Interviewer: A phenylalanine on the target meets two neighbouring tyrosines of a 63-residue minibinder. The target is an HTH araC/xylS-type domain-containing protein from an Acidobacteriota bacterium.

Target sequence: MSYDPRLLFAQICVHLDQTPARSLVDLSREFQVAARTIQGVVAEMTGGGKFTSFRDDILIARLTRLFLAQPNSPIKEISFELGYKSSRTFARAVRRAFGASPAELRKQIATDIAGQHAHRPRSAAAKTH

Starting binder: EEEEEEESEEEEELAKEAIEIIEELVKTLYELSKLGGKKSGYYYRIVLKIIATILRFLSYLLQ

Computed backbone of the complex, before any changes:
């Protein structure tokens, strides 16, 4: 069995986009490739970036897509969809990656999209719990 | 030759999945491009950064 660095990078992107909670160890085990090799491919394709930074960026890009597509889905359900064991672990990852909570990120995106008309509606989502 | 066919099928499937990610991210950028006034937060820049990285990868793969 051989690997191709280009195919490995594609596998990394697809798996992290599906489940950004995956660790370097998880991917190393699943792909049967040394963790250092995964780090090397990521660094090559990102101009010297680290795996953790790349995963964090994918997390935020995926969350932006999800909050645009599903603006009213519970944060807890989104965290599980992305592979996090708990909402607390998820929130910590988002805060590390973006500097704010998942709810704050969602609100910022929603406000920016609606903000052309200078209104901040109190949505039905603010009614839950 | 058998190995070539197997690798070609795997490469095609992975490229298709990577292209789907790009399509979703471009759709995301289109929605974000409608923002008037001030652009918020780093999420816009992060989406652009990921798109650029995957596009660079796809360009590399398709050559």
């Amino acid at each position: 069995m051989s690997y191709d660095p280009r195919l490995l990078f594609a596998q990394i992107c697809v798996h992290l986009d599906q489940t950004p909670a995956r660790s370097l160890v998880d991917l190393s085990r699943e792909f049967q490739v040394a963790a250092r090799t995964i780090q090397g491919v990521v660094a090559e394709m990102t101009g010297g970036g680290k795996f953790t930074s790349f995963r964090d960026d994918i997390l935020i890009a995926r969350l932006t897509r999800l909050f645009l597509a599903q603006p009213n889905s519970p944060i807890k359900e989104i965290s599980f969809e992305l592979g996090y064991k708990s909402s607390r672990t998820f929130a910590r990852a988002v805060r590390r990656a973006f500097g704010a909570s998942p709810a704050e990120l969602r609100k910022q995106i929603a406000t920016d999209i609606a903000g052309q008309h200078a209104h901040r509606p109190r949505s039905a989502a603010a009614k839950t719990h | 030759e058998e190995e070539e066919e197997e690798e070609s099928e795997e490469e095609e499937e992975l490229a298709k999945e990577a292209i789907e990610i790009i399509e979703e991210l471009v759709k995301t950028l289109y929605e974000l491009s409608k923002l008037g006034g001030k652009k918020s937060g780093y999420y816009y820049r992060i989406v652009l950064k990921i798109i650029a990285t995957i596009l660079r990868f796809l360009s590399y793969l398709l050559q």

How do they fit?

Designer: The binder lays two helices and their connecting loop across a mostly helical site. Every structure and outcome here is computed, and none is measured.

Interviewer: Does changing the binder's Leu14 to Thr enhance binding?

Designer: No, predicted binding is about the same. In the first helix, Thr keeps leucine's contacts with target Leu7 and Ala10 but loses Gln11. The extra bulk seems dispensable, though Leu stays for now.

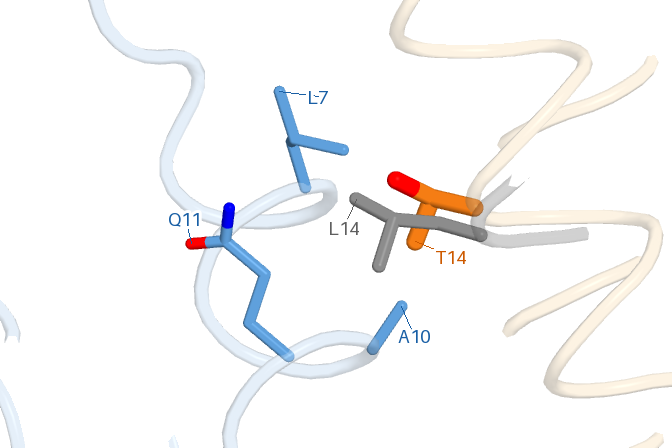
Leu14 to Thr beside target Leu7, Ala10 and Gln11, with the old side chain gray, the new orange and the target blue. These views use one predicted model apiece and draw its polar contacts as dashes; the text follows the consensus of the predictions, so the two can differ.

Interviewer: Any penalty from Tyr60 to Phe?

Designer: None predicted, and no bonus either. This second-helix ring trades target Arg6 for Met45, a plausible partner once the hydroxyl is gone. Tyr stays.

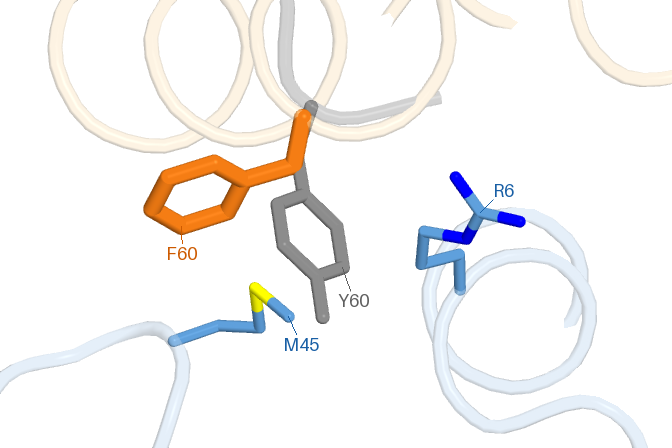
Tyr60 to Phe, with target Arg6 and Met45.

Interviewer: Can Ser40 to Ala out-bind the running best?

Designer: No, it is predicted to fall short, and has no reliable docked position. Ser40 only grazes target Asp112, so contacts don't explain this. Perhaps serine helps shape the loop.

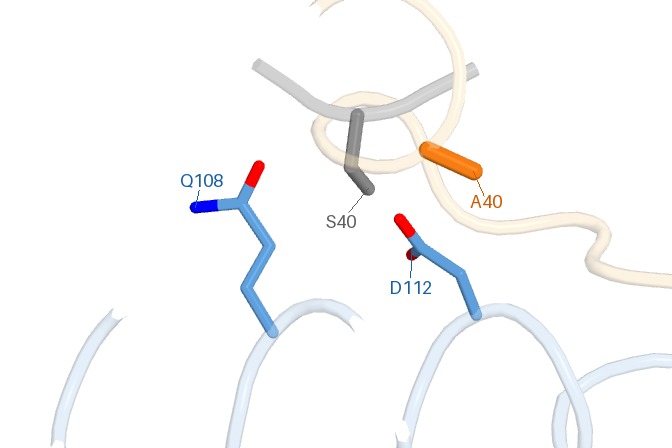
Ser40 to Ala overlaid on the earlier pose, near target Gln108 and Asp112.

Interviewer: Can I order Glu11 to Thr, Leu25 to Tyr and Leu35 to Ile without worrying about losing binding?

Designer: Yes, predicted binding improves, making this the running best. In the first helix, Leu25 hardly reaches the target, whereas Tyr lies against its Asp17, Ala61, Arg62 and Arg65, hydrogen bonding to Asp17 and the Arg62 backbone. Thr11 loosens contact with target Leu7, and Ile35 keeps Asp112 but loses Ile113. Tyrosine looks the likeliest contributor, but the substitutions come together.

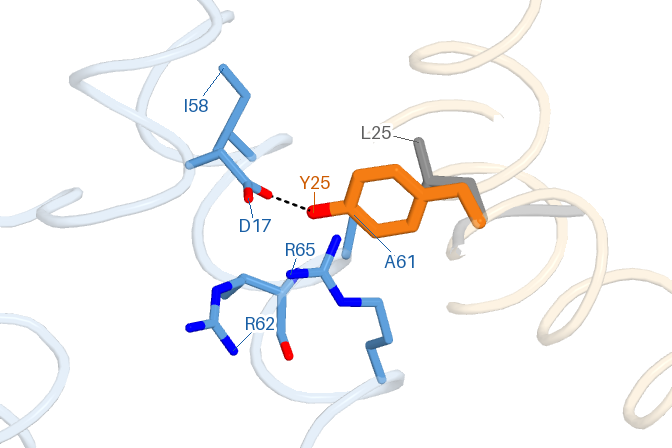
Leu25 to Tyr among target Asp17, Ala61, Arg62 and Arg65.

Interviewer: Are Ile21 to Asp, Tyr42 to Trp and Phe57 to Arg likely to make it stickier?

Designer: No, far less sticky by prediction, with no dependable pose, so we discard them. Ile21 touches target Val14 and Asp17, Tyr42 meets Phe98, and Phe57 covers Arg6, Phe9, Ala10 and Met45. Putting charges on greasy surfaces, each near a like charge, could be the trouble.

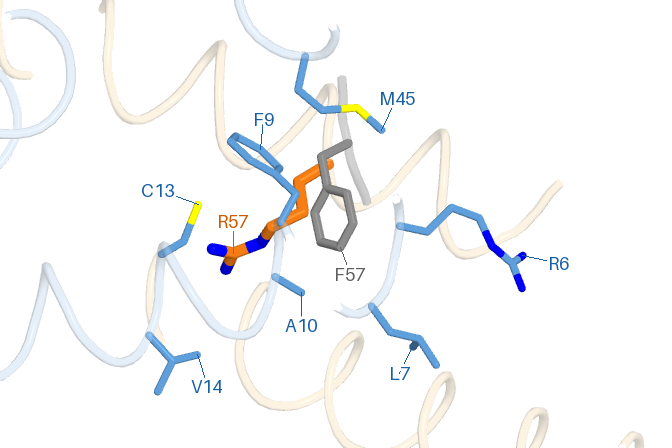
Phe57 to Arg, with target Arg6, Phe9, Ala10 and Met45.

Interviewer: If the running best acquires Tyr25 to Trp, which way does binding move?

Designer: Downward, the prediction says. Trp still rests on target Ala61, Arg62 and Arg65, but loses Asp17 and both hydrogen bonds. Tyrosine's hydroxyl appears more useful than a bigger ring, so Tyr stays.

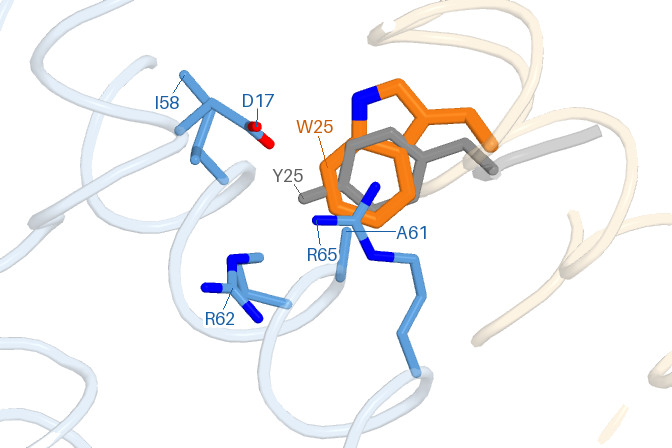
Tyr25 to Trp, with target Asp17, Ala61, Arg62 and Arg65.

Interviewer: Does Glu17 to Gln enhance binding?

Designer: Yes, in the model, and it becomes the running best. Both side chains touch target Val14 from the first helix. Elsewhere, binder Leu14 gains Val14 and Tyr43 regains target Phe98. A neutral amide may suit that nonpolar neighbour better than a charge.

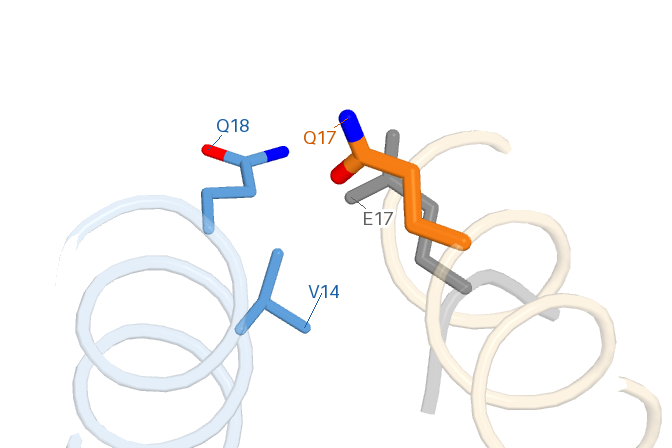
Glu17 to Gln beside target Val14 and Gln18.

Interviewer: Any penalty from Leu14 to Phe, Glu31 to Asp and Ile35 to Met?

Designer: Yes, a predicted penalty, so none is kept. Phe14 trades target Val14 for Leu7, Met35 keeps Ile113 but loses Asp112, and position 31 only brushes Leu68 either way. Binder Tyr43 also leaves target Phe98. The cost can't be pinned on one substitution.

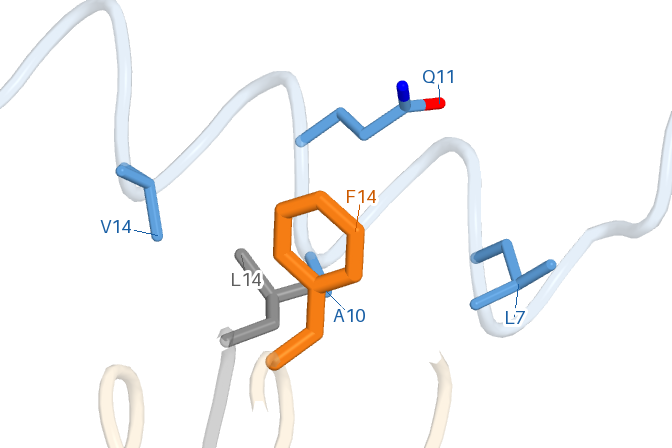
Leu14 to Phe, with target Leu7, Ala10, Gln11 and Val14.

Interviewer: Can Lys38 to Gly, Tyr43 to Ala and Val47 to Ile beat the running best?

Designer: No, the variant is expected to fall short. Tyr43, in the second helix, spans target Thr64, Phe98, Leu105 and Ile109, while Ala reaches only Thr64. Ile47 adds Thr64 to valine's Ala61 contact, and position 38 contributes little either way. Vacating that hydrophobic patch probably outweighs the addition.

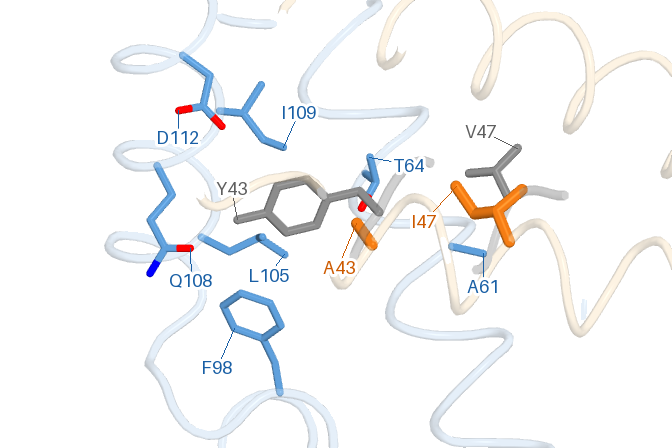
Tyr43 to Ala and Val47 to Ile, with target Ala61, Thr64, Phe98, Leu105 and Ile109.

Interviewer: Can I safely order Leu14 to Ser, Glu24 to Leu and Ile46 to Tyr?

Designer: Yes, computed binding improves, and this is the new running best. Tyr46, in the second helix, retains isoleucine's contacts with target Asp57, Ile60 and Ala61, adds Phe98, and hydrogen bonds to the Ala97 backbone. Ser14 swaps its packing for a hydrogen bond to the target's Leu7 backbone, and Leu24 still meets Arg65. The pose also shifts, so credit is hard to divide.

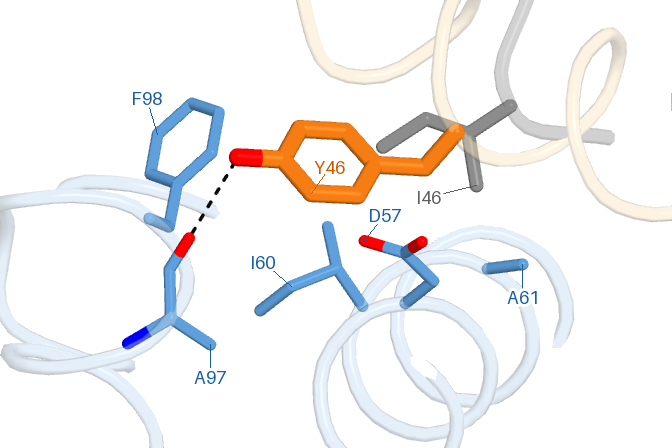
Ile46 to Tyr, with target Asp57, Ile60, Ala61, Ala97 and Phe98.

Interviewer: Would Tyr46 to Ile, Thr53 to Gln and Phe57 to Leu make it stickier?

Designer: No, much less sticky in the model. Ile46 gives up target Ala61, Phe98 and the Ala97 hydrogen bond. Gln53 leaves Phe9 and Met45 for Thr46, and Leu57 loses Leu7 and Met45 while picking up Arg6. Thinner hydrophobic coverage along the second helix may explain it.

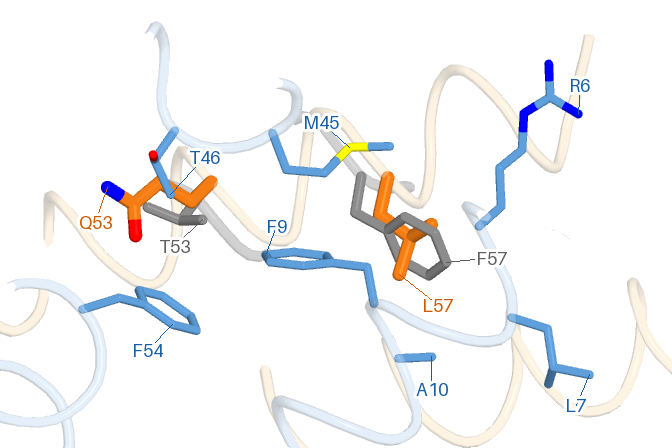
Phe57 to Leu and Thr53 to Gln, with target Leu7, Phe9, Met45, Thr46 and Phe54.

Interviewer: Suppose the running best acquires Glu6 to Leu, Tyr25 to Phe and Leu32 to Tyr. Which way does binding go?

Designer: Sharply downward by prediction, with no trustworthy pose. Phe25 lacks the hydroxyl that bonds to target Asp17, and Tyr32 may crowd Thr64 and Leu68, where leucine fits. Glu6 only skims target Met1. Those explanations remain guesses.

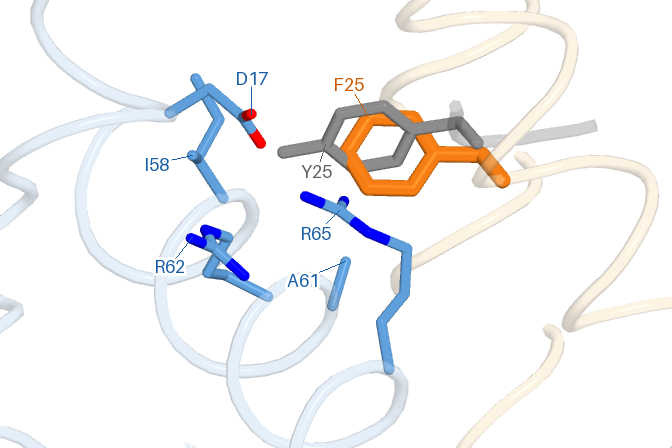
Tyr25 to Phe, with target Asp17, Ala61 and Arg62.

Interviewer: Do Glu10 to Lys, Arg56 to Gln and Phe57 to Glu enhance binding?

Designer: No, they greatly reduce predicted binding. Glu57 keeps target Phe9 and Met45 but loses Leu7 and Ala10, Gln56 lets go of Met45, and Lys10 loses glutamate's faint contacts. A carboxylate probably sits poorly on this nonpolar patch.

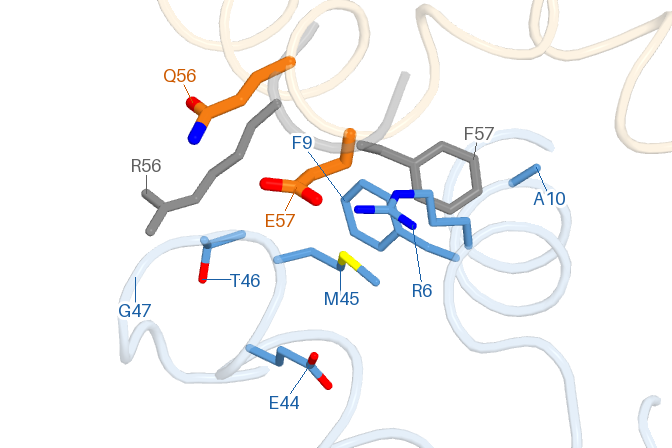
Phe57 to Glu and Arg56 to Gln, with target Phe9, Ala10 and Met45.

Interviewer: Any penalty from Ile21 to Gln?

Designer: None expected, nor any bonus. Gln still touches target Cys13 and Val14, though both it and binder Tyr25 lose packing against Asp17. The position seems to tolerate a neutral polar side chain, but Ile stays.

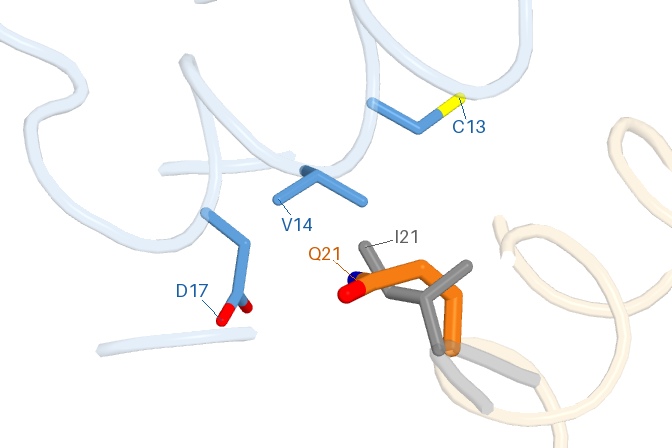
Ile21 to Gln, with target Cys13, Val14 and Asp17.

Interviewer: Can Glu7 to Met, Ile35 to Tyr and Leu61 to Asp out-bind the running best?

Designer: No, they fall far short in the prediction. In the loop, Tyr35 meets target Gln116 instead of Asp112 and Ile113, while binder Leu32 loses target Thr64. Positions 7 and 61 have little contact before or after. The ring may be too bulky, though contacts hardly explain so large a drop.

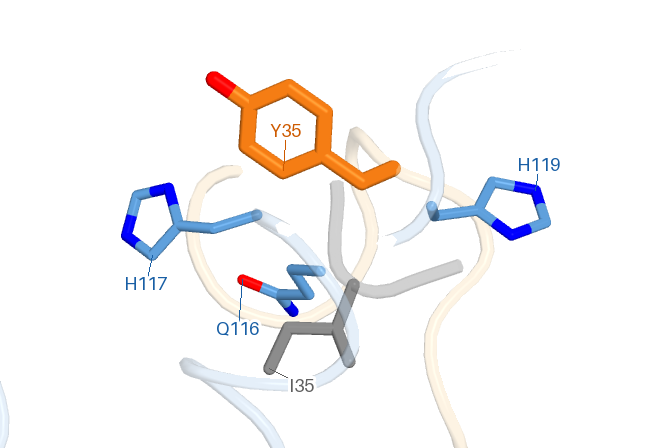
Ile35 to Tyr, with the old binder overlaid on the new pose, near target Gln116, His117 and His119.

Interviewer: Can I order Gly41 to Pro, Tyr46 to Ile and Phe57 to Leu without losing binding?

Designer: No, predicted binding drops steeply, and no convincing pose emerges. The variant removes the rings that meet target Phe98 and Phe9, a pairing that already fares badly alongside Gln53. Proline may also strain the loop, where glycine just grazes target Gln108.

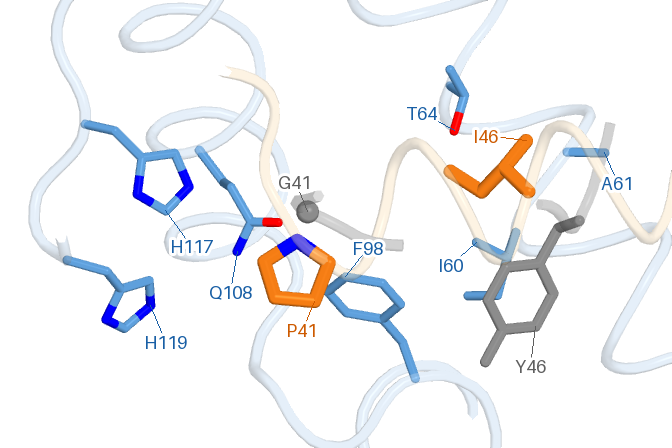
Tyr46 to Ile and Gly41 to Pro overlaid on the earlier pose, with target Ile60, Ala61, Phe98 and Gln108.

Interviewer: Which design comes out best?

Designer: The one carrying Thr11, Ser14, Gln17, Leu24, Tyr25, Ile35 and Tyr46. Its predicted binding is far better than the start's, with a confidently modelled interface.

Final sequence: EEEEEEESEETEESAKQAIEIIELYVKTLYELSKIGGKKSGYYYRYVLKIIATILRFLSYLLQ

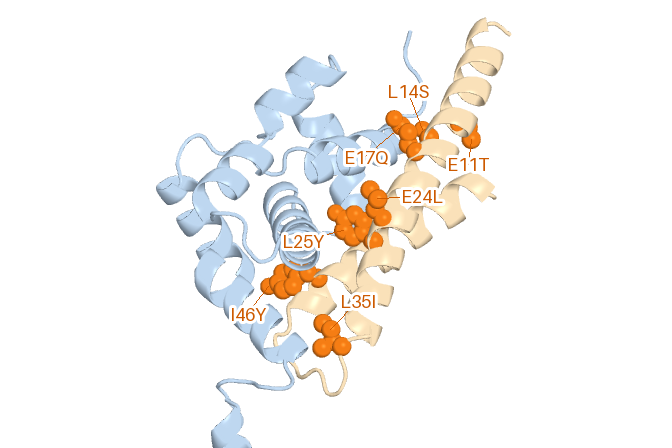
The final complex, with the target pale blue, the binder pale orange and side chains that differ from the start as orange spheres.

Interviewer: What does this target want from a binder?

Designer: The predictions favor aromatic rings along the second helix: Tyr43 and Tyr46 around target Phe98, bonding respectively to Asp112 and the Ala97 backbone, and Phe57 over Phe9 and Met45. That support comes from combined substitutions. Between them, binder Ile50 covers target Phe54 and Ile58, and Lys49 forms a salt bridge with Asp57.

On the first helix, they favor Tyr25 for its hydroxyl toward target Asp17, and neutral Gln at binder position 17. Aliphatic Leu32 and Ile35 complete the contact near the loop. Position 14 accepts small polar residues, 21 accepts Gln, and 60 accepts Phe. The predictions argue against Trp25 and Ala40 and, less directly, against charge at 21 or 57, extra bulk at 32 or 35, and shrinking the rings at 43, 46 or 57.